Side-chain changes in a minibinder against a metal-dependent phosphohydrolase

The surface that the binder covered was a mostly helical patch on a metal-dependent phosphohydrolase from the PVC group of bacteria, where nonpolar and aromatic side chains lay among charged ones. The binder, 67 residues long, met it with two helices and an N-terminal loop. All structures and outcomes described here were computed rather than measured, and real binding may differ.

Target sequence: MNPIIEKIRSTFEQRGSEQYGTESVTQLQHALQSGQLAEESGAPEPMVTAAMMHDIGHILSAALLPESCEDDLDDKHELVANGWIKQHFGPEVADPIRLHVIAKRYLCTKYPKYEIQLSPTSLKSYHDQGGPMKPEEMKQFENEPFYQEALELRKWDDQAKARDKVTPPLSHFIPAMKSCLKQVAE

Starting binder: QPPPNAPVSKEQFEKFIDSLYKLRDYFIELYKKHPEGGMSDEEVRKYFNERVEFYRKVFEEQEKEQQ

The two are predicted to dock like this:
Amino acid sequence: MNPIIEKIRSTFEQRGSEQYGTESVTQLQHALQSGQLAEESGAPEPMVTAAMMHDIGHILSAALLPESCEDDLDDKHELVANGWIKQHFGPEVADPIRLHVIAKRYLCTKYPKYEIQLSPTSLKSYHDQGGPMKPEEMKQFENEPFYQEALELRKWDDQAKARDKVTPPLSHFIPAMKSCLKQVAE
Amino acid sequence: QPPPNAPVSKEQFEKFIDSLYKLRDYFIELYKKHPEGGMSDEEVRKYFNERVEFYRKVFEEQEKEQQ
């Protein structure tokens, strides 16, 4: 049993039943739907893994910090979680996750009606993040090696909110996550 | 893959505008509690009023194209 995979599994087992934002799905349901969408799209294993893990920072952070957490503390836990993901799974998993957060700013700026389609949770977070991107921010985003992967992940994230959707179980996605682990040199 | 610029209904648009005004009020109250790092009431109102006006034009242009 790889301890990194076991930590992911146990995190979902212990905290996966928590509500995802204000939506009618749990954290685990959101992750499973995202992973299923990645597989249905024919995405490579790093992107299936990124889809499964993209919100794990919310339930890792909640497990580490008690009920008095502030919004800026949540941002710090997202950075720490992404660093942990990058350490163990590499940039092809971690960078799409990091970038998908601001991908909605990119999409709203490029396609104005995209903002109108956002859920209430996503609309609030878009404005929390600063709203429209400036031209230099758009260019910087497009210079990221994994920005197109981040746009794909963003679209799956937007769709993974179906209350009654049947998905594979967590165990179905474990082989993909294992295949993306960086090996420790012996 | 759904088009990000798909037409929006009048109902969706009106709910969206209402959401922008609710966010404006939320940010005004947030920055009253945290004034050292935030925007003034006037700055928040200007930001959201400009966003509302921008989207009114986007919706108006959609309606002209559909006639």
């Amino acid at each position: 049993m790889n301890p990194i995979i076991e930590k992911i599994r146990s995190t979902f087992e212990q905290r996966g039943s928590e509500q995802y934002g204000t939506e009618s799905v749990t954290q685990l349901q959101h992750a499973l739907q995202s992973g299923q969408l990645a597989e249905e799209s024919g995405a490579p294993e790093p992107m299936v893994t990124a889809a499964m893990m993209h919100d794990i920072g919310h339930i890792l952070s909640a497990a580490l910090l008690p009920e008095s957490c502030e919004d800026d503390l949540d941002d710090k836990h997202e950075l720490v979680a992404n660093g942990w993901i990058k350490q163990h799974f590499g940039p092809e998993v971690a960078d799409p996750i990091r970038l998908h957060v601001i991908a909605k700013r990119y999409l709203c700026t490029k396609y104005p009606k995209y903002e109108i389609q956002l859920s209430p949770t996503s609309l609030k977070s878009y404005h929390d993040q600063g709203g429209p991107m400036k031209p230099e921010e758009m260019k910087q985003f497009e210079n990221e090696p994994f920005y197109q992967e981040a746009l794909e992940l963003r679209k799956w994230d937007d769709q993974a909110k179906a209350r009654d959707k049947v998905t594979p179980p967590l165990s179905h996605f474990i082989p993909a996550m294992k295949s993306c682990l960086k090996q420790v040199a012996e | 893959q759904p088009p990000p610029n798909a037409p929006v209904s009048k109902e969706q648009f009106e709910k969206f505008i209402d959401s922008l005004y609710k966010l404006r009020d939320y940010f005004i109250e947030l920055y009253k509690k945290h004034p050292e790092g935030g925007m003034s009431d006037e700055e928040v109102r200007k930001y959201f009023n400009e966003r509302v006006e921008f989207y009114r034009k986007v919706f108006e242009e959609q309606e002209k194209e559909q006639q």

Each variant was made from, and compared with, the best design up to that point, called the reference. The starting binder was the first reference.

1. Leu23Asn put a polar amide in the binder's first helix, where leucine had rested against the target's Leu123, Lys124 and His127. The variant was a poorer predicted binder and was set aside. It could not be placed on the target with confidence, so its contacts were unknown. One plausible cost was the partial burial of an amide, which gives up water and needs hydrogen bonds in return.

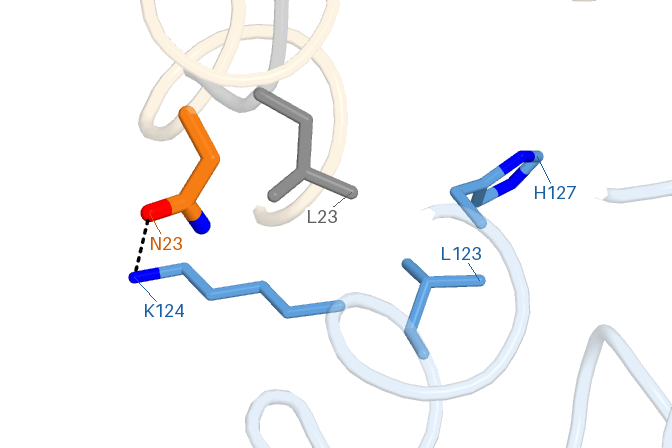
Leu23Asn beside target Leu123, Lys124 and His127, with the old side chain in gray, the new one in orange and the target's residues in blue. Dashes in these pictures mark polar contacts in a single prediction; some don't hold up in repeat predictions, and the text doesn't count them.

2. Pro2Tyr changed a proline in the binder's N-terminal loop that had made no steady contact with the target. This came out ahead in the prediction and became the reference. The tyrosine lay against target Tyr114, Lys155 and Asp158, and formed a hydrogen bond to Asp158. It probably gave the loop an anchor, with a ring suited to the neighboring aromatic and the lysine's carbon chain, and a hydroxyl suited to the carboxylate.

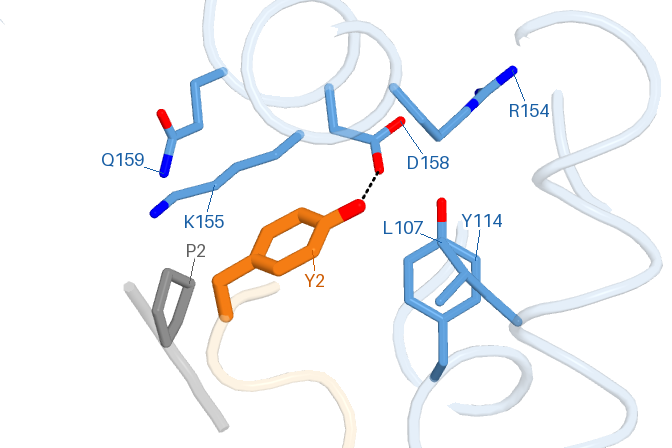
Pro2Tyr among target residues including Tyr114, Lys155 and Asp158.

3. Leu23Ala shortened the leucine that touched target Leu123, Lys124 and His127. The change was predicted to be tolerated, but offered no clear gain and was not kept. Alanine had no steady target contact, and binder Tyr26 lost its hydrogen bond to target Lys124. However, binder Leu20 now reached target Leu123, so a neighbor may have made up for some of the missing packing.

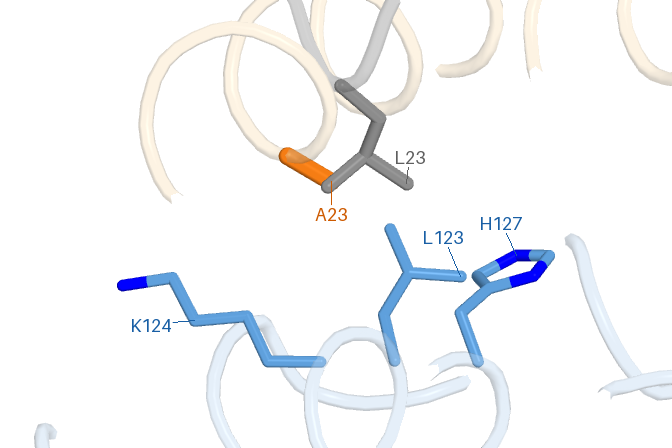
Leu23Ala with target Leu123, Lys124 and His127.

4. Pro4Ala replaced a loop proline that sat against target Tyr111 and Tyr114 and shared a backbone-to-backbone hydrogen bond with the latter. It was expected to reduce affinity, and proline stayed. Alanine still touched both tyrosines, but the hydrogen bond was gone, as was the packing of binder Tyr2 against target Asp158. Because proline restricts the backbone, it may have held the loop in a shape that suited this surface.

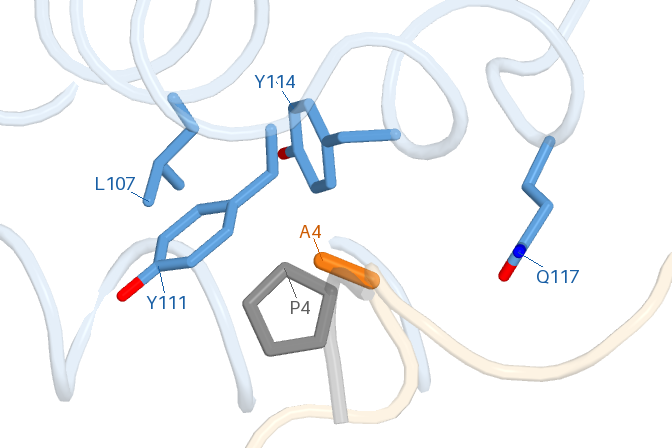
Pro4Ala near target Leu107, Tyr111, Tyr114 and Gln117.

5. Phe27Met exchanged a ring in the first helix, which had leaned on target His127, for a flexible chain. The variant came out behind in the prediction. Methionine only grazed target Asp128, and binder Leu23 lost touch with target Leu123. A flat, rigid ring seemed to cover the histidine in a way that methionine, although also nonpolar, could not.

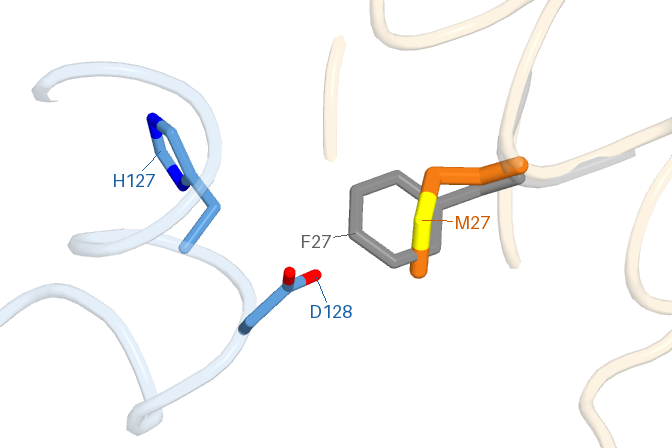
Phe27Met next to target His127 and Asp128.

6. Leu23Met offered a longer, unbranched side chain where leucine met target Leu123, Lys124 and His127. This was predicted to be damaging. Methionine kept the contacts with Leu123 and Lys124 but missed His127. Since alanine had given up all of these without a clear penalty, lost contact alone could not explain the result. More likely, accommodating a flexible or polar side chain here cost more than leaving the space open.

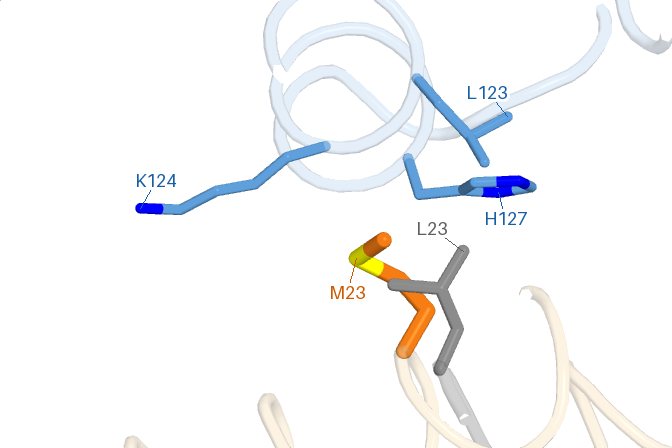
Leu23Met facing target Leu123, Lys124 and His127.

7. Tyr2Phe removed just the hydroxyl from the tyrosine that lay against target Tyr114, Lys155 and Asp158 and hydrogen-bonded to that aspartate. The result was a poorer predicted binder, so tyrosine was retained. Phenylalanine touched target Leu107, Tyr114 and Lys155 but no longer engaged Asp158, and farther away binder Tyr26 lost its hydrogen bond to target Lys124. The comparison suggested that the hydroxyl accounted for part of the value of Tyr2.

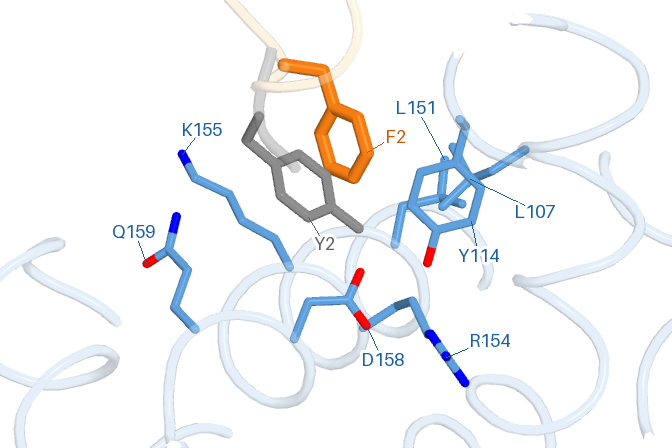
Tyr2Phe among target residues including Leu107, Tyr114, Lys155 and Asp158.

8. Ser19Leu enlarged a small polar residue in the first helix that had only brushed target Leu123. The change was expected to enhance affinity, and it joined Tyr2 in a new reference. Leucine settled against target Pro120 and Leu123, while binder Tyr2 picked up a contact with target Leu107. Pro120 and Leu123 presented a hydrocarbon surface, and covering it with a nonpolar side chain was the likely source of the gain.

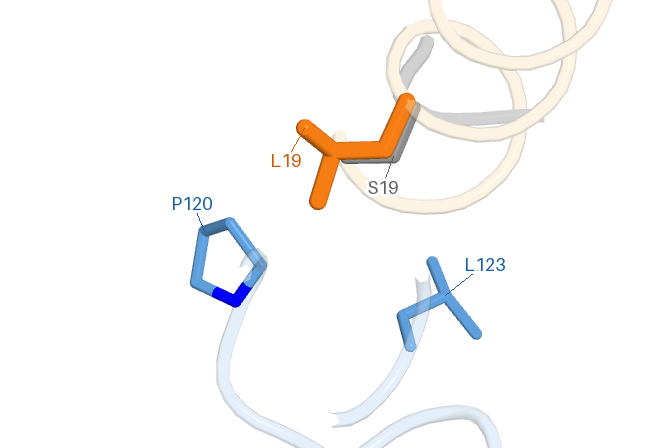
Ser19Leu beside target Pro120 and Leu123.

9. Tyr47Gln altered a residue in the binder's second helix that both lay against target His127 and hydrogen-bonded to it. In the prediction, this variant fell behind the reference. Glutamine found no steady partner on the target, and contacts also shifted around binder Pro3, Pro4 and Val8. Although glutamine can form hydrogen bonds, it apparently lacked the reach and broad face with which tyrosine had engaged the histidine.

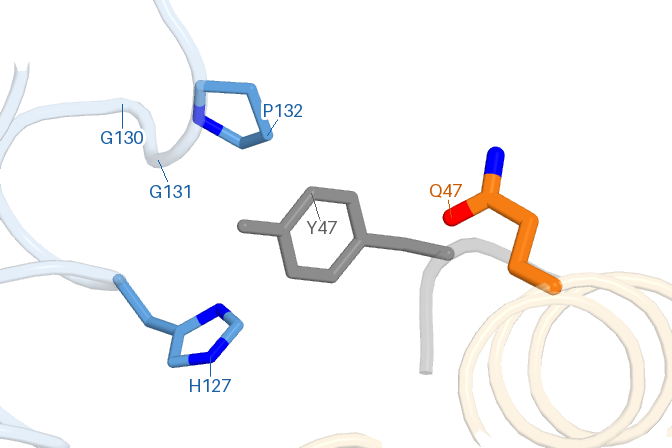
Tyr47Gln with target His127, Gly130, Gly131 and Pro132.

10. Tyr55Phe took the hydroxyl off a second-helix tyrosine that touched target Pro112, Glu115 and Ile116, with hydrogen bonds to Glu115 and the backbone of Pro112. It was predicted to be advantageous and was carried forward with Tyr2 and Leu19. Phenylalanine kept the packing without either bond. In the binder's loop, Pro4 regained target Tyr111 and Tyr114 from Pro3, along with its backbone hydrogen bond, while Tyr2 left target Leu107. The hydroxyl's bonds may not have repaid the cost of taking it out of water, though the shift in the loop could also have contributed.

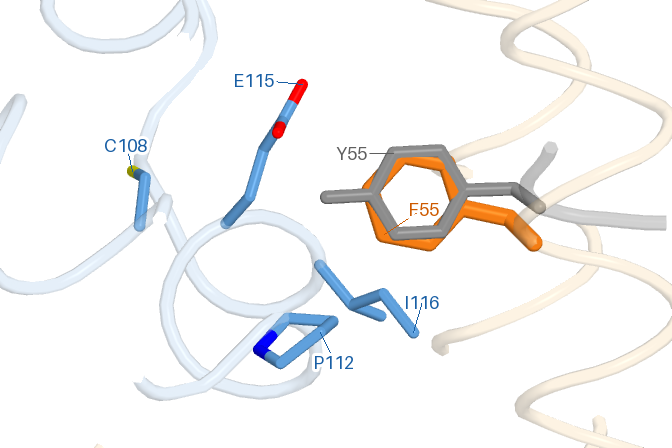
Tyr55Phe near target Cys108, Pro112, Glu115 and Ile116.

11. Asn5Asp placed a negative charge on a loop residue that had rested on target Tyr111. The variant came out about level in the prediction, and the reference stood. Aspartate made only glancing contact with target Lys113. Binder Pro3 took over from Pro4 against target Tyr111 and Tyr114, and the backbone hydrogen bond of Pro4 was lost. No salt bridge to the lysine appeared, which may be why the charge brought no benefit.

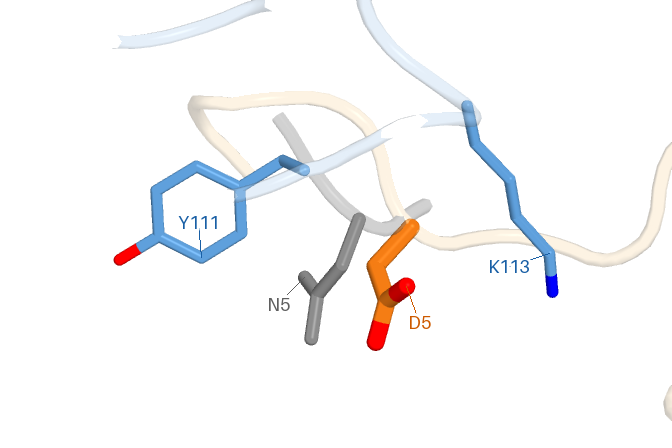
Asn5Asp with target Tyr111 and Lys113.

12. Phe16His introduced a smaller, polar ring where the first helix met target Glu115, Ile116 and Leu123. Predicted affinity was about the same, and phenylalanine remained. Histidine kept those contacts and added a hydrogen bond to Glu115, while the binder's loop shifted and lost the backbone bond of Pro4. The new bond may simply have offset the cost of burying a more polar ring.

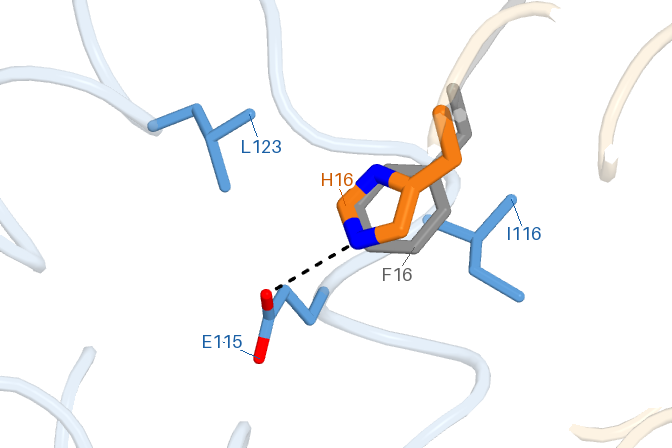
Phe16His facing target Glu115, Ile116 and Leu123.

13. Phe48Leu traded a second-helix ring in contact with target His127 for a smaller aliphatic group. This was predicted to be tolerated, though it was not adopted. Leucine had no steady target contact, but the binder's first helix adjusted: Leu30 reached target His127, and Tyr26 moved its hydrogen bond from target Lys124 to Asp128. Binder Leu23 and Phe27 lost target Leu123 and Asp128, respectively. These gains and losses appeared roughly to cancel.

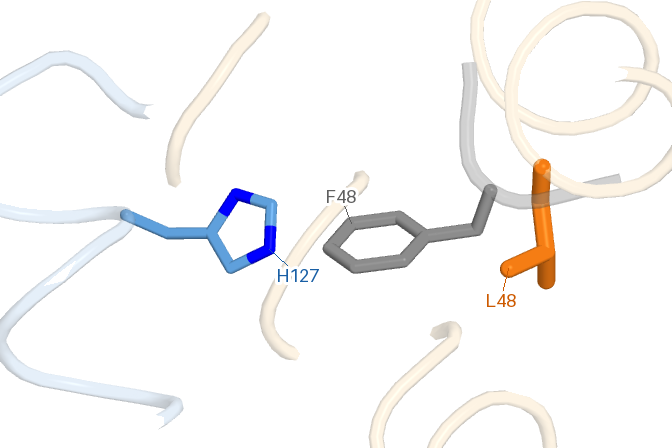
Phe48Leu beside target His127.

14. Leu19Val trimmed the side chain covering target Pro120 and Leu123. It gave a comparable predicted binder, and the reference kept leucine. Valine reached the same residues, although binder Phe27 slipped away from target Asp128. Taken with the serine comparison, this suggested that nonpolar cover mattered more here than the exact shape of the side chain.

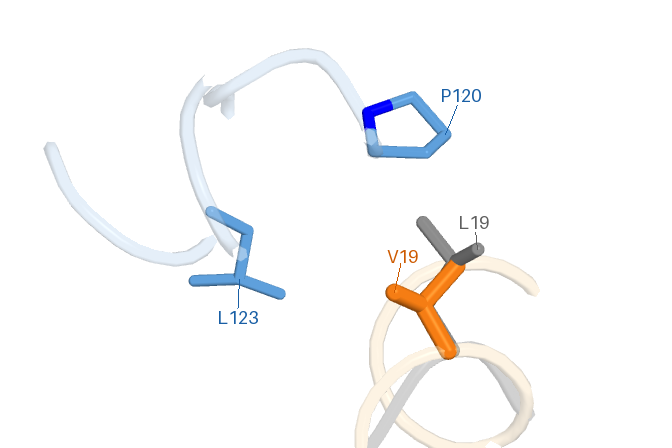
Leu19Val with target Pro120 and Leu123.

15. Phe48Asn put a small amide in place of the ring that touched target His127. The change was expected to reduce affinity and was dropped. Like leucine, asparagine made no steady target contact, but this time binder Tyr47 also lost both its packing and its hydrogen bond with His127. A nonpolar residue at position 48 may therefore have served mainly to support the neighboring tyrosine.

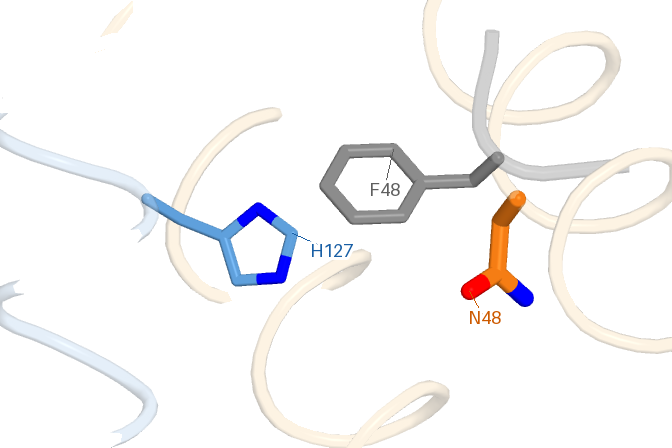
Phe48Asn next to target His127.

16. Arg51Trp substituted a bulky, neutral aromatic for the second-helix arginine that formed a salt bridge with target Glu115. The variant was a far poorer predicted binder. No reliable arrangement of the complex emerged, so new contacts could not be read. Losing the charge pair was a likely cause, but this variant alone could not separate that from a poor fit of the large ring.

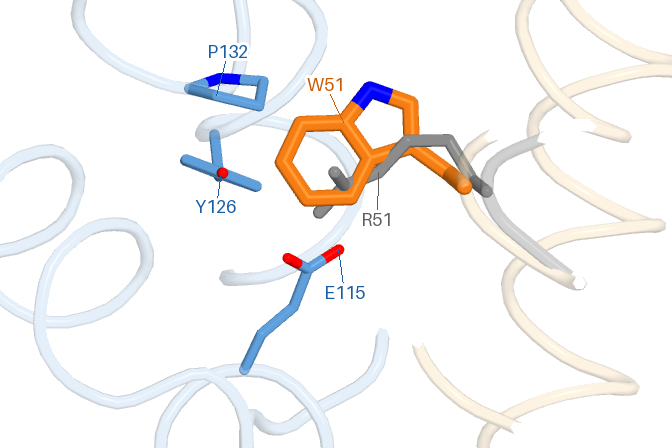
Arg51Trp, laid onto the earlier design's pose, with target Glu115, Tyr126 and Pro132.

17. Arg51Asn replaced the same arginine, the partner of target Glu115, with a short, neutral, polar residue. It too came out far behind in the prediction. Asparagine had no steady contact with the target, and binder Tyr2 lost its hydrogen bond to target Asp158. With both a large and a small replacement faring so badly, the simplest inference was that the site needed arginine's positive charge and reach.

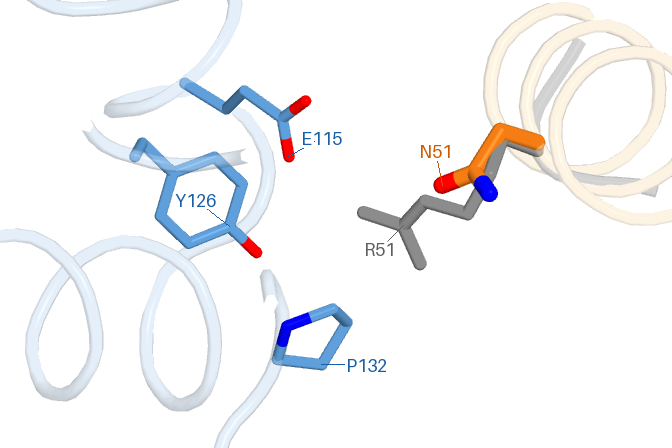
Arg51Asn near target Glu115, Tyr126 and Pro132.

18. Gln1Met changed the binder's first residue, which had touched target Gln117. It was expected to leave affinity about unchanged and was not kept. Methionine spread across target Tyr114, Gln117, Leu118 and Asp158. The wider contact did not explain the level outcome, although a mobile chain end may gain little from being held down.

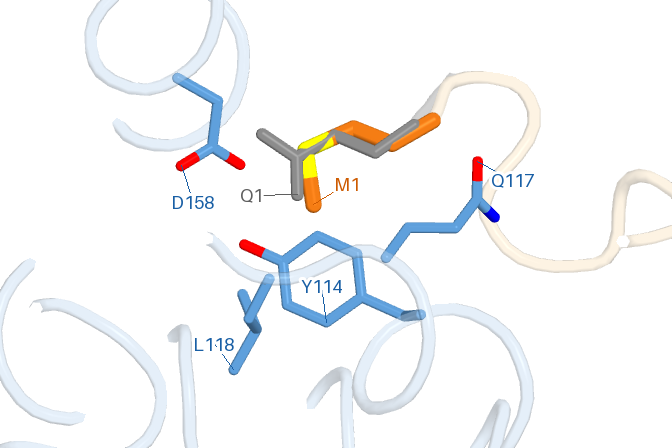
Gln1Met among target Tyr114, Gln117, Leu118 and Asp158.

The best design overall was variant 10, which carried Pro2Tyr + Ser19Leu + Tyr55Phe. It was a far better predicted binder than the starting design, and its interface was modelled with confidence.

Final binder: QYPPNAPVSKEQFEKFIDLLYKLRDYFIELYKKHPEGGMSDEEVRKYFNERVEFFRKVFEEQEKEQQ

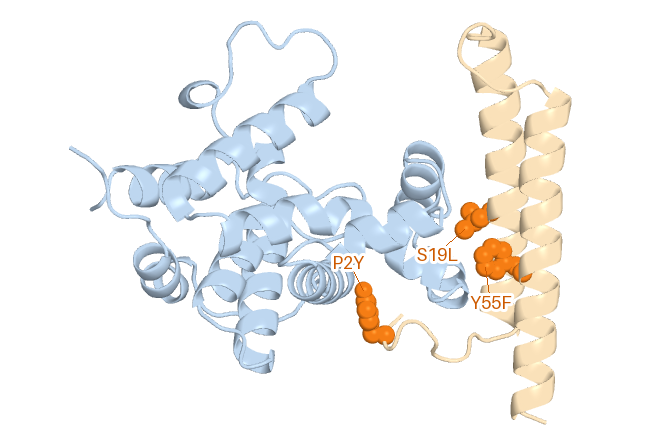
The whole final complex, with the target in pale blue, the binder in pale orange and the side chains changed by Pro2Tyr + Ser19Leu + Tyr55Phe as orange spheres.

What, then, did this target want from a binder? In the binder's second helix, the predictions strongly favored Arg51 opposite target Glu115. Around target His127 they favored aromatic rings at binder positions 27 and 47, supported by phenylalanine or leucine at 48. Target Pro120 and Leu123 were best covered by a nonpolar residue at binder position 19, either leucine or valine. In the loop, they favored Pro4 beside target Tyr111 and Tyr114, and Tyr2 reaching to target Asp158. Hydroxyls had to be judged site by site, since tyrosine was preferred at binder position 2 but phenylalanine at 55, against target Pro112, Glu115 and Ile116.

The predictions argued most against neutral replacements for binder Arg51, and also against amides at 23, 47 and 48, methionine at 23 and 27, and alanine at 4. Position 23 accepted leucine or alanine, and positions 1, 5 and 16 each tolerated the one alternative tried. Extra contacts or an added hydrogen bond were not, by themselves, enough to make a better predicted binder.